# An antibody Fv against probable cold shock protein A

Target, probable cold shock protein A: MPQGTVKWFNEEKGFGFITPDDGGKDLFVHFSAITGSTGFRTLQENQRVQFEVQASDRGPQAASVSVI

Starting Fv: VH: QVQLVQSGAEVKKPGASVKVSCKASGYTFTLYVINWMRQAPGQGLEWMGWIFVSWGETKYADKFQGRVTFTLDTSISTAYMELSRLRSDDTAVYYCARDNVEGTTGMEYWGQGTLVTVSS VL: DVVMTQSPLSLPVTLGQPASISCRSSQSLLDNGGNTRLHWYLQKPGQSPQLLIYKTSNRASGVPDRFSGSGSGTDFTLKISRVEAEDVGVYYCMQSGPDLSTFGQGTKLEIK

The predicted pose of the binder on its target:
């Protein structure tokens, strides 16, 4: 699975961006795509994550995101 | 000089729709969220939802889901709120406000408000 | 649903005296990052609301240091150390979250 680093995540709005390791464009991440979390579905700046990439009309977005 | 300028007052009949505009200046429009609120005469503030400008991601309050739509025209740095199937209890001042996605959270900059009156 | 309850709803204050406004939420407002998603707004007569305090205790730009916020979990307080004439208006607490945001009912501060 692709890996990357959380660029930022806004817990109040439930979205953010991931910078992929392969140097591609940053991926939009919605809180509903976060898996394996207990309590809040959230991410923190600079967390390492693995994910699947989904295309969308506005660009790539992350799915099945988990902290590694 | 961050500024949000809203469209003028509107008078509508029940069952109609209204579209309120919010033109932004003094900052990079696409980097922020626009929240929408309303305030009925003599009442408190009520949150309607938000739109993240660069991605078009929206959140609508459950009360308004199915009646409200947020849209954008980024070429003129303008956000829109359209409320359909208007009722007399939709009479309110409607506000747009800029919200950050990073750093200081909260709505530091508000439009001047738009009075929408719904009467028969 | 997260219910925000303010008290008092009406707050007459003598100029130069302290004022305190309470806000209680029906659920904890603590997020995973250790921040509490509680904000305060002031609506002066005839004006749009303005941000005073974000995330419980952080003053927004240009807000005088006589305003302070505190609290944790479900109980929050806005304090004004010395009330000035320009502080008249309605104060709202607000919680924000990914599912919904909610304002309190408002507290009308008046000079008596």
């Amino acid at each position: 699975m692709p890996q990357g680093t959380v660029k930022w995540f806004n817990e109040e709005k439930g979205f953010g961006f991931i910078t992929p390791d392969d140097g591609g464009k940053d991926l939009f991440v919605h809180f509903s795509a976060i898996t394996g979390s207990t309590g809040f579905r959230t991410l923190q700046e600079n967390q390492r994550v693995q994910f699947e990439v989904q295309a969308s009309d506005r660009g790539p977005q992350a799915a099945s995101v988990s902290v590694i | 000089q961050v500024q949000l300028v809203q469209s003028g007052a509107e008078v509508k009949k029940p069952g109609a729709s209204v579209k309120v505009s919010c033109k932004a200046s003094g900052y990079t429009f696409t980097l922020y969220v626009i929240n929408w609120m309303r305030q009925a005469p003599g009442q408190g503030l009520e949150w309607m939802g938000w739109i993240f400008v660069s991605w078009g991601e929206t959140k609508y309050a459950d009360k308004f889901q199915g009646r409200v739509t947020f849209t954008l025209d980024t070429s003129i740095s303008t956000a829109y709120m359209e409320l359909s199937r208007l009722r007399s209890d939709d009479t309110a001042v409607y506000y747009c406000a800029r919200d950050n996605v990073e750093g200081t959270t909260g709505m530091e900059y508000w439009g001047q408000g738009t009075l929408v009156t719904v009467s028969s | 649903d997260v219910v925000m309850t303010q008290s008092p709803l009406s707050l007459p204050v003598t100029l130069g005296q302290p004022a305190s406004i309470s806000c209680r939420s029906s659920q904890s407002l603590l997020d995973n990052g250790g921040n509490t998603r509680l904000h305060w707004y002031l609506q002066k007569p005839g004006q749009s609301p303005q941000l005073l305090i974000y995330k419980t205790s952080n003053r927004a730009s240009g807000v005088p240091d006589r305003f302070s916020g505190s609290g944790s979990g479900t109980d929050f307080t806005l304090k004004i150390s010395r009330v000035e004439a320009e502080d008249v208006g309605v104060y709202y607490c607000m919680q924000s979250g990914p599912d919904l945001s909610t304002f309190g009912q408002g507290t009308k501060l008046e000079i008596k």

The site combines aromatic target residues (Trp8, Phe15, Phe17, Phe28, His30), a charged loop (Glu11, Glu12, Lys13) and a loop bearing Arg58. Antibody residues carry H: for heavy chain or L: for light, target residues have no prefix, and numbering is sequential along each chain.

All structures and binding outcomes here are computed predictions, not measurements. Each mutant is built from and compared with the baseline, the best design so far.

## Around the charged loop

Problem: H:W50Y and L:D31Y replace a tryptophan lying against Lys13 and Phe15 and an aspartate beside Glu11. Does predicted binding go down?

Solution: Yes, sharply. The mutant has no reliable modelled pose, so contacts cannot explain the loss, and neither substitution can be singled out.

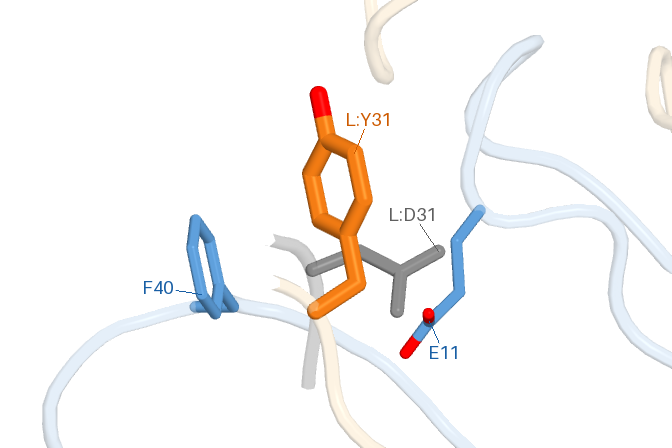
L:D31Y overlaid on the baseline pose, with the old side chain gray, the new one orange, and target Glu11 and Phe40 blue. Dashes in these pictures mark polar contacts in a single prediction; some don't hold up in repeat predictions, and the text doesn't count them.

Problem: L:D31H alone removes the negative charge beside Glu11. Is this an improvement or a regression?

Solution: A large predicted regression, with no dependable pose. Relieving repulsion is apparently not enough, and a ring may fit poorly here.

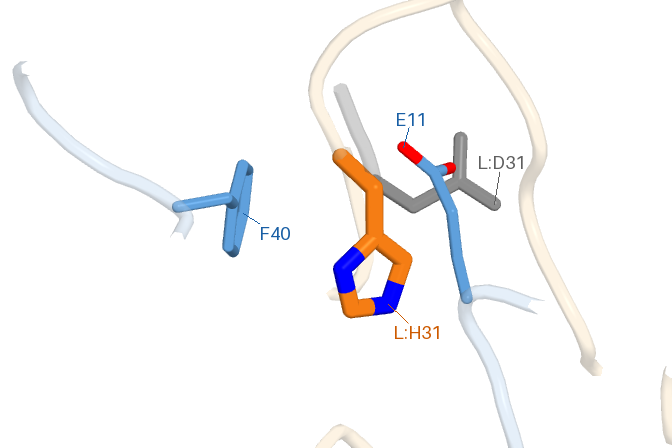
L:D31H overlaid on the baseline pose, with Glu11 and Phe40.

Problem: H:T105R replaces a CDR-H3 threonine that has no consistent target contact. Does it make the Fv a weaker binder?

Solution: Yes, it is predicted to be far weaker. The placement is too uncertain to show why, though a long, charged side chain might disturb the loop.

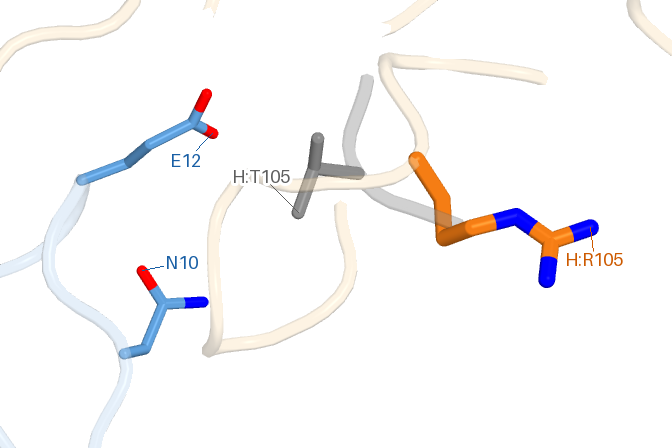
H:T105R overlaid on the baseline pose, with Asn10 and Glu12.

## The aromatic face and its edges

Problem: H:F52Y alters a ring touching Phe15 and Phe17. H:V101W accompanies it, enlarging a valine that meets Trp8 and Phe15 and hydrogen-bonds through the backbone to Asn10. Does binding fall?

Solution: Yes, predicted binding falls steeply, and no trustworthy pose emerges. Either enlargement could crowd the target's rings.

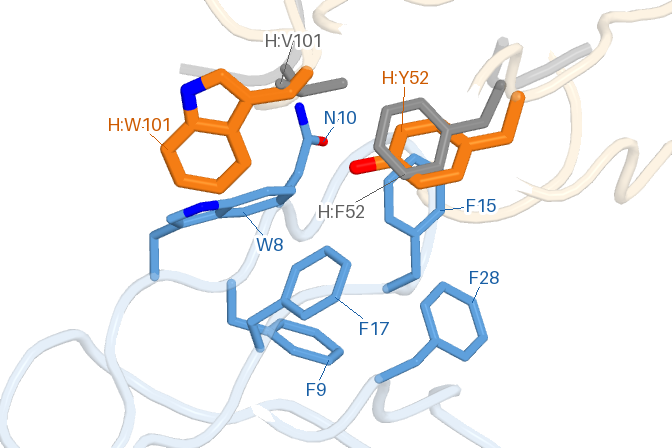
H:V101W and H:F52Y overlaid on the baseline pose, with Trp8, Asn10, Phe15 and Phe17.

Problem: H:W55R replaces a CDR-H2 tryptophan that contacts Phe17, Phe28, Arg58 and Gly59, with a backbone hydrogen bond to Arg58. Improvement or regression?

Solution: A severe computed regression, leaving the pose unresolved. Arginine probably covers the phenylalanines poorly and may be repelled by Arg58.

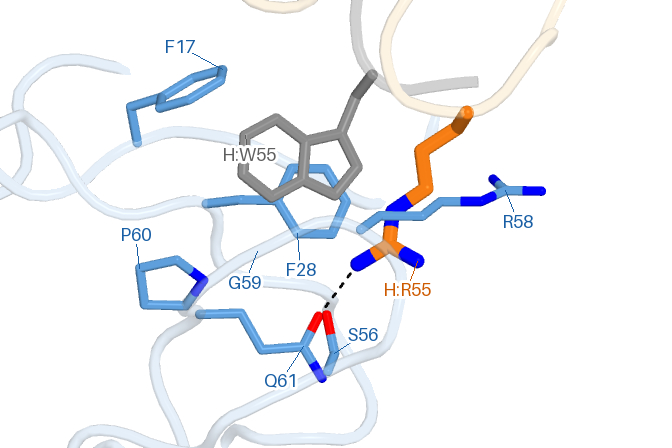
H:W55R with Phe17, Phe28, Arg58 and Gly59.

Problem: H:V33L lengthens a CDR-H1 valine touching Lys13, while H:W55Y shrinks that same tryptophan. Is the resulting binder weaker?

Solution: Yes, it is modelled as weaker. H:Leu33 adds Phe15, and H:Tyr55 trades the Gly59 contact for a hydrogen bond to Gln61. Elsewhere, H:Asp99 loses its packing against Lys13, and L:Gly33 its backbone bond to Glu11. The losses may outweigh the gains, but either substitution could be responsible.

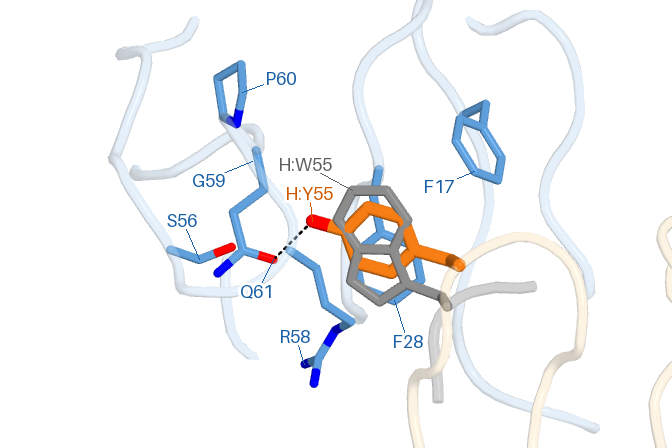
H:W55Y with Phe17, Phe28, Arg58 and Gln61.

Problem: H:E57F replaces a CDR-H2 glutamate that touches Phe28 and hydrogen-bonds to His30, and L:D31L replaces the aspartate beside Glu11. Does binding go down?

Solution: No, predicted binding goes up, and this mutant becomes the baseline. H:Phe57 keeps Phe28 without the His30 bond, and L:Leu31 meets Glu11 without repulsion. H:Thr105 gains a hydrogen bond to Glu12, while L:Asn32 loses Phe40. Nonpolar packing, charge relief or both could explain the gain.

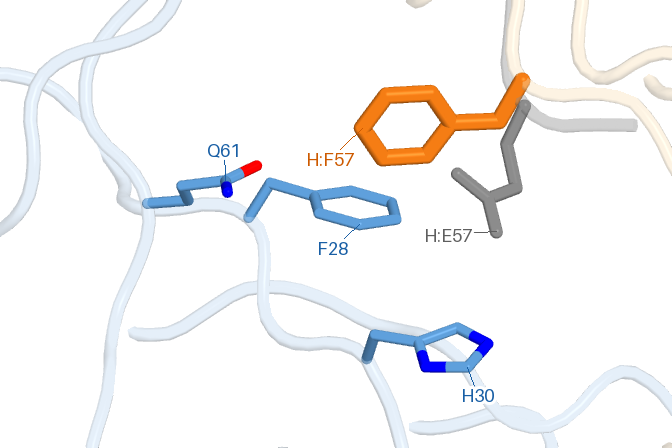
H:E57F with Phe28, His30 and Gln61.

Problem: H:W50V and H:W55I remove two tryptophans, one against Lys13 and Phe15, the other spanning Phe17, Phe28 and the Arg58 loop. Does the design improve or regress?

Solution: Predicted binding regresses badly, and the Fv cannot be placed with confidence. Small branched side chains probably cannot replace so much flat surface, though each one's share is unknown.

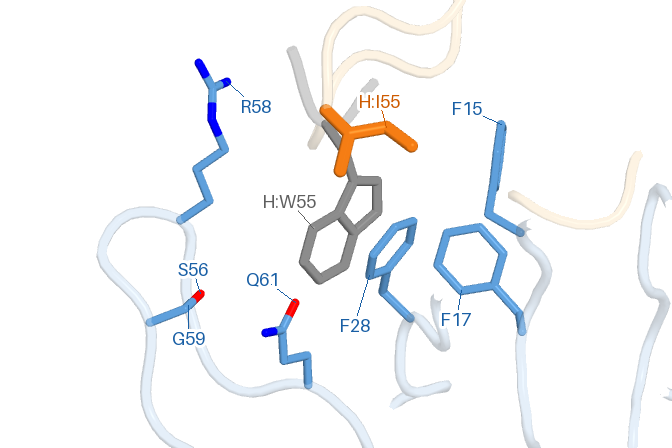
H:W55I with Phe15, Phe17, Phe28 and Arg58.

## Beside Asn10 and Glu11

Problem: L:L31D returns the CDR-L1 leucine touching Glu11 to aspartate, leaving H:Phe57 in place. Does this weaken the binder?

Solution: Yes, weaker binding is expected. Aspartate still touches Glu11 but brings like charges together again, which suggests that leucine helps by packing without repulsion.

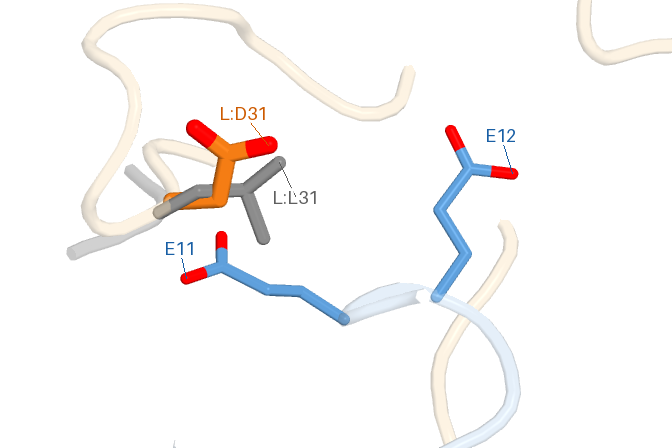
L:L31D with Glu11 and Glu12.

Problem: H:N100L replaces a CDR-H3 asparagine that only grazes Asn10. Does binding drop?

Solution: Yes, computed binding drops. Leucine merely brushes Asn10 and Lys13, and L:Asn32 regains Phe40. These contacts do not explain the decline.

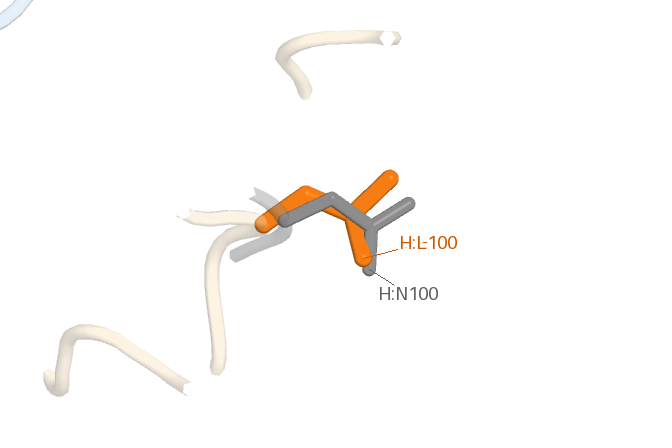
H:N100L, with no target residue near enough to draw.

## CDR-H2 and CDR-H3 across the site

Problem: H:F52V removes a ring that now sits among Trp8, Phe15, Phe17 and Phe28. Is that an improvement or a regression?

Solution: A large predicted regression. Valine reaches only Phe15, and H:Trp50 loses Lys13, although L:Asp99 picks up Phe31. The smaller side chain likely leaves a gap in the aromatic cluster.

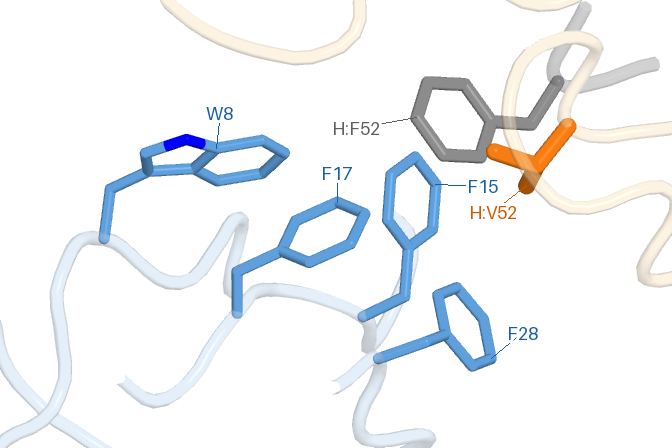
H:F52V with Trp8, Phe15, Phe17 and Phe28.

Problem: H:V53L enlarges a valine in marginal contact with Arg58. Does it make binding weaker?

Solution: Yes, the prediction is weaker. Leucine finds no lasting contact, and hydrogen bonds from H:Glu102 to Trp8 and H:Thr105 to Glu12 disappear. The effect may be indirect, through a shift of CDR-H3.

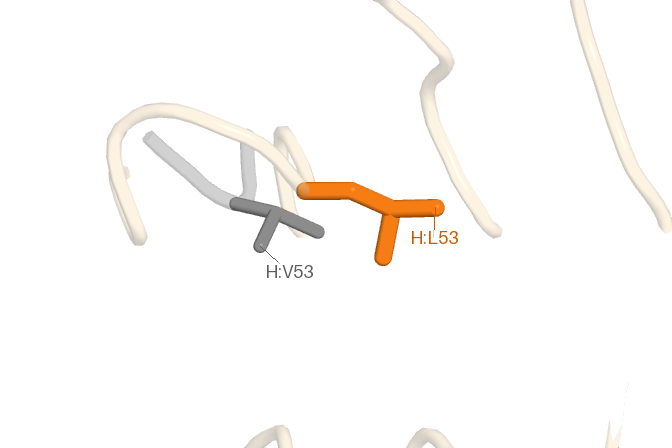
H:V53L, with no target residue within drawing range.

Problem: H:D99E lengthens a CDR-H3 aspartate that rests against Lys13 and forms a salt bridge with it. Does binding decrease?

Solution: No, predicted binding increases, and the substitution joins the baseline. Glutamate keeps the salt bridge, though it loses the packing and approaches the like-charged Glu12. Its extra reach may improve the bridge's geometry, but the contacts alone do not explain the gain.

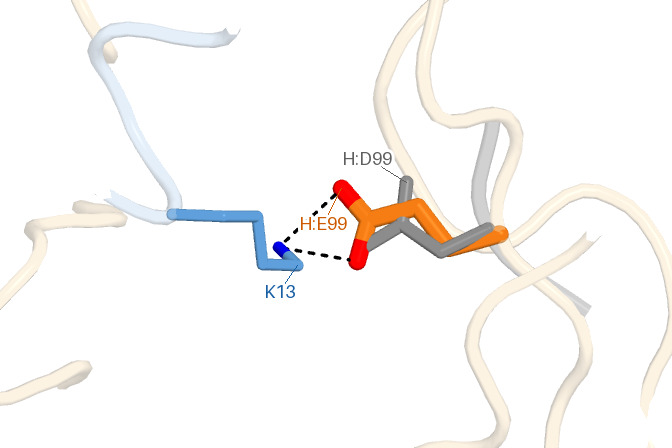
H:D99E with Lys13.

Problem: H:W55F trims the tryptophan over Phe17, Phe28, Arg58 and Gly59, while H:E102K replaces a glutamate that touches and hydrogen-bonds to Trp8. Better or worse than the baseline?

Solution: Worse in predicted binding. H:Phe55 retains only its packing with Phe28 and Arg58, and H:Lys102 meets Trp8 without the hydrogen bond. Links from H:Val33 to Phe15, H:Ser54 to Arg58 and H:Thr105 to Glu12 also vanish. Reduced coverage and lost hydrogen bonds may both matter.

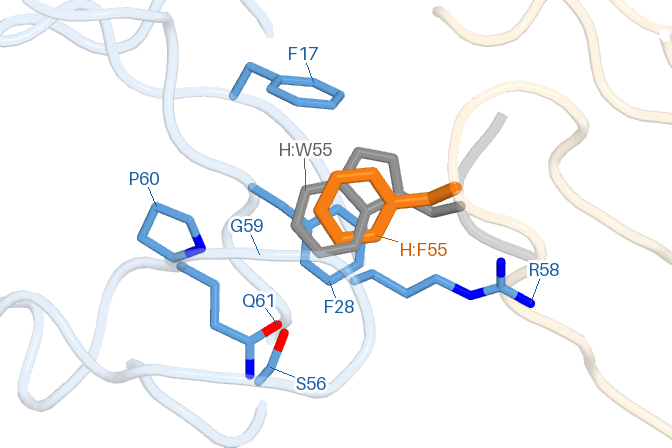
H:W55F with Phe17, Phe28, Arg58 and Gly59.

Problem: H:F57L replaces a ring now contacting Phe15, Phe28 and His30. Does it make the Fv a weaker binder?

Solution: No, a stronger one by prediction, and it becomes the baseline. Leucine keeps Phe15 and His30 but gives up Phe28. A smaller hydrophobic side chain may settle more easily beside the surrounding rings.

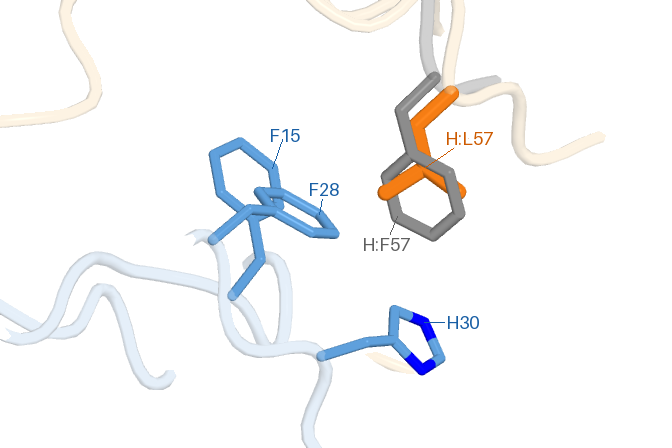
H:F57L with Phe15, Phe28 and His30.

Problem: H:E102W replaces the glutamate against Trp8, and H:T105R a threonine with no stable contact in this baseline. Does binding go down?

Solution: Yes, modelled binding falls greatly. H:Trp102 still touches Trp8, H:Arg105 finds no steady partner, and both H:Leu57 and H:Val101 lose Phe15. Arginine is a plausible cause, given its effect on the starting design, but the tryptophan is never tested alone.

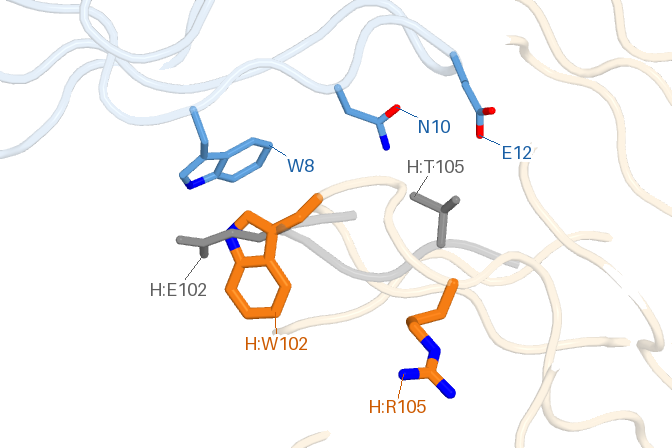
H:E102W and H:T105R with Trp8, Asn10 and Glu12.

## The whole interface

The best design carries H:E57L, H:D99E and L:D31L, and its predicted binding is far better than that of the starting Fv.

Final Fv: VH: QVQLVQSGAEVKKPGASVKVSCKASGYTFTLYVINWMRQAPGQGLEWMGWIFVSWGLTKYADKFQGRVTFTLDTSISTAYMELSRLRSDDTAVYYCARENVEGTTGMEYWGQGTLVTVSS VL: DVVMTQSPLSLPVTLGQPASISCRSSQSLLLNGGNTRLHWYLQKPGQSPQLLIYKTSNRASGVPDRFSGSGSGTDFTLKISRVEAEDVGVYYCMQSGPDLSTFGQGTKLEIK

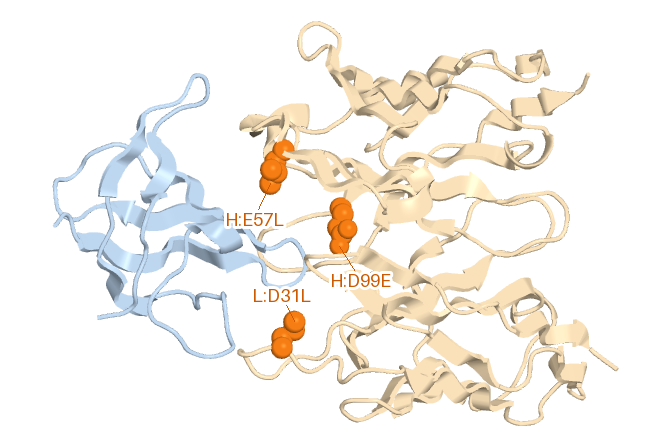
The final complex, with the target pale blue, the binder pale orange, and side chains that differ from the start as orange spheres.

On the aromatic face, the predictions favor broad hydrophobic coverage: H:Trp50 against Lys13 and Phe15, H:Phe52 among the phenylalanines, and H:Trp55 reaching from them to the Arg58 loop. H:Leu57 suits the edge at His30 better than phenylalanine does, and compact H:Val101 sits against Trp8 and Phe15. The evidence for H:Trp50 and H:Val101 comes only from paired substitutions.

At the charged loop, they favor H:Glu99 as the salt-bridge partner of Lys13 and neutral, aliphatic L:Leu31 beside Glu11. L:His39 and L:Ser96, neither of them varied, supply hydrogen bonds to Glu12.

The predictions argue against shrinking the central aromatics, putting arginine at H:55 or H:105, and placing an acid or a ring at L:31. They also disfavor leucine at H:53 and H:100, even though those positions hardly reach the target.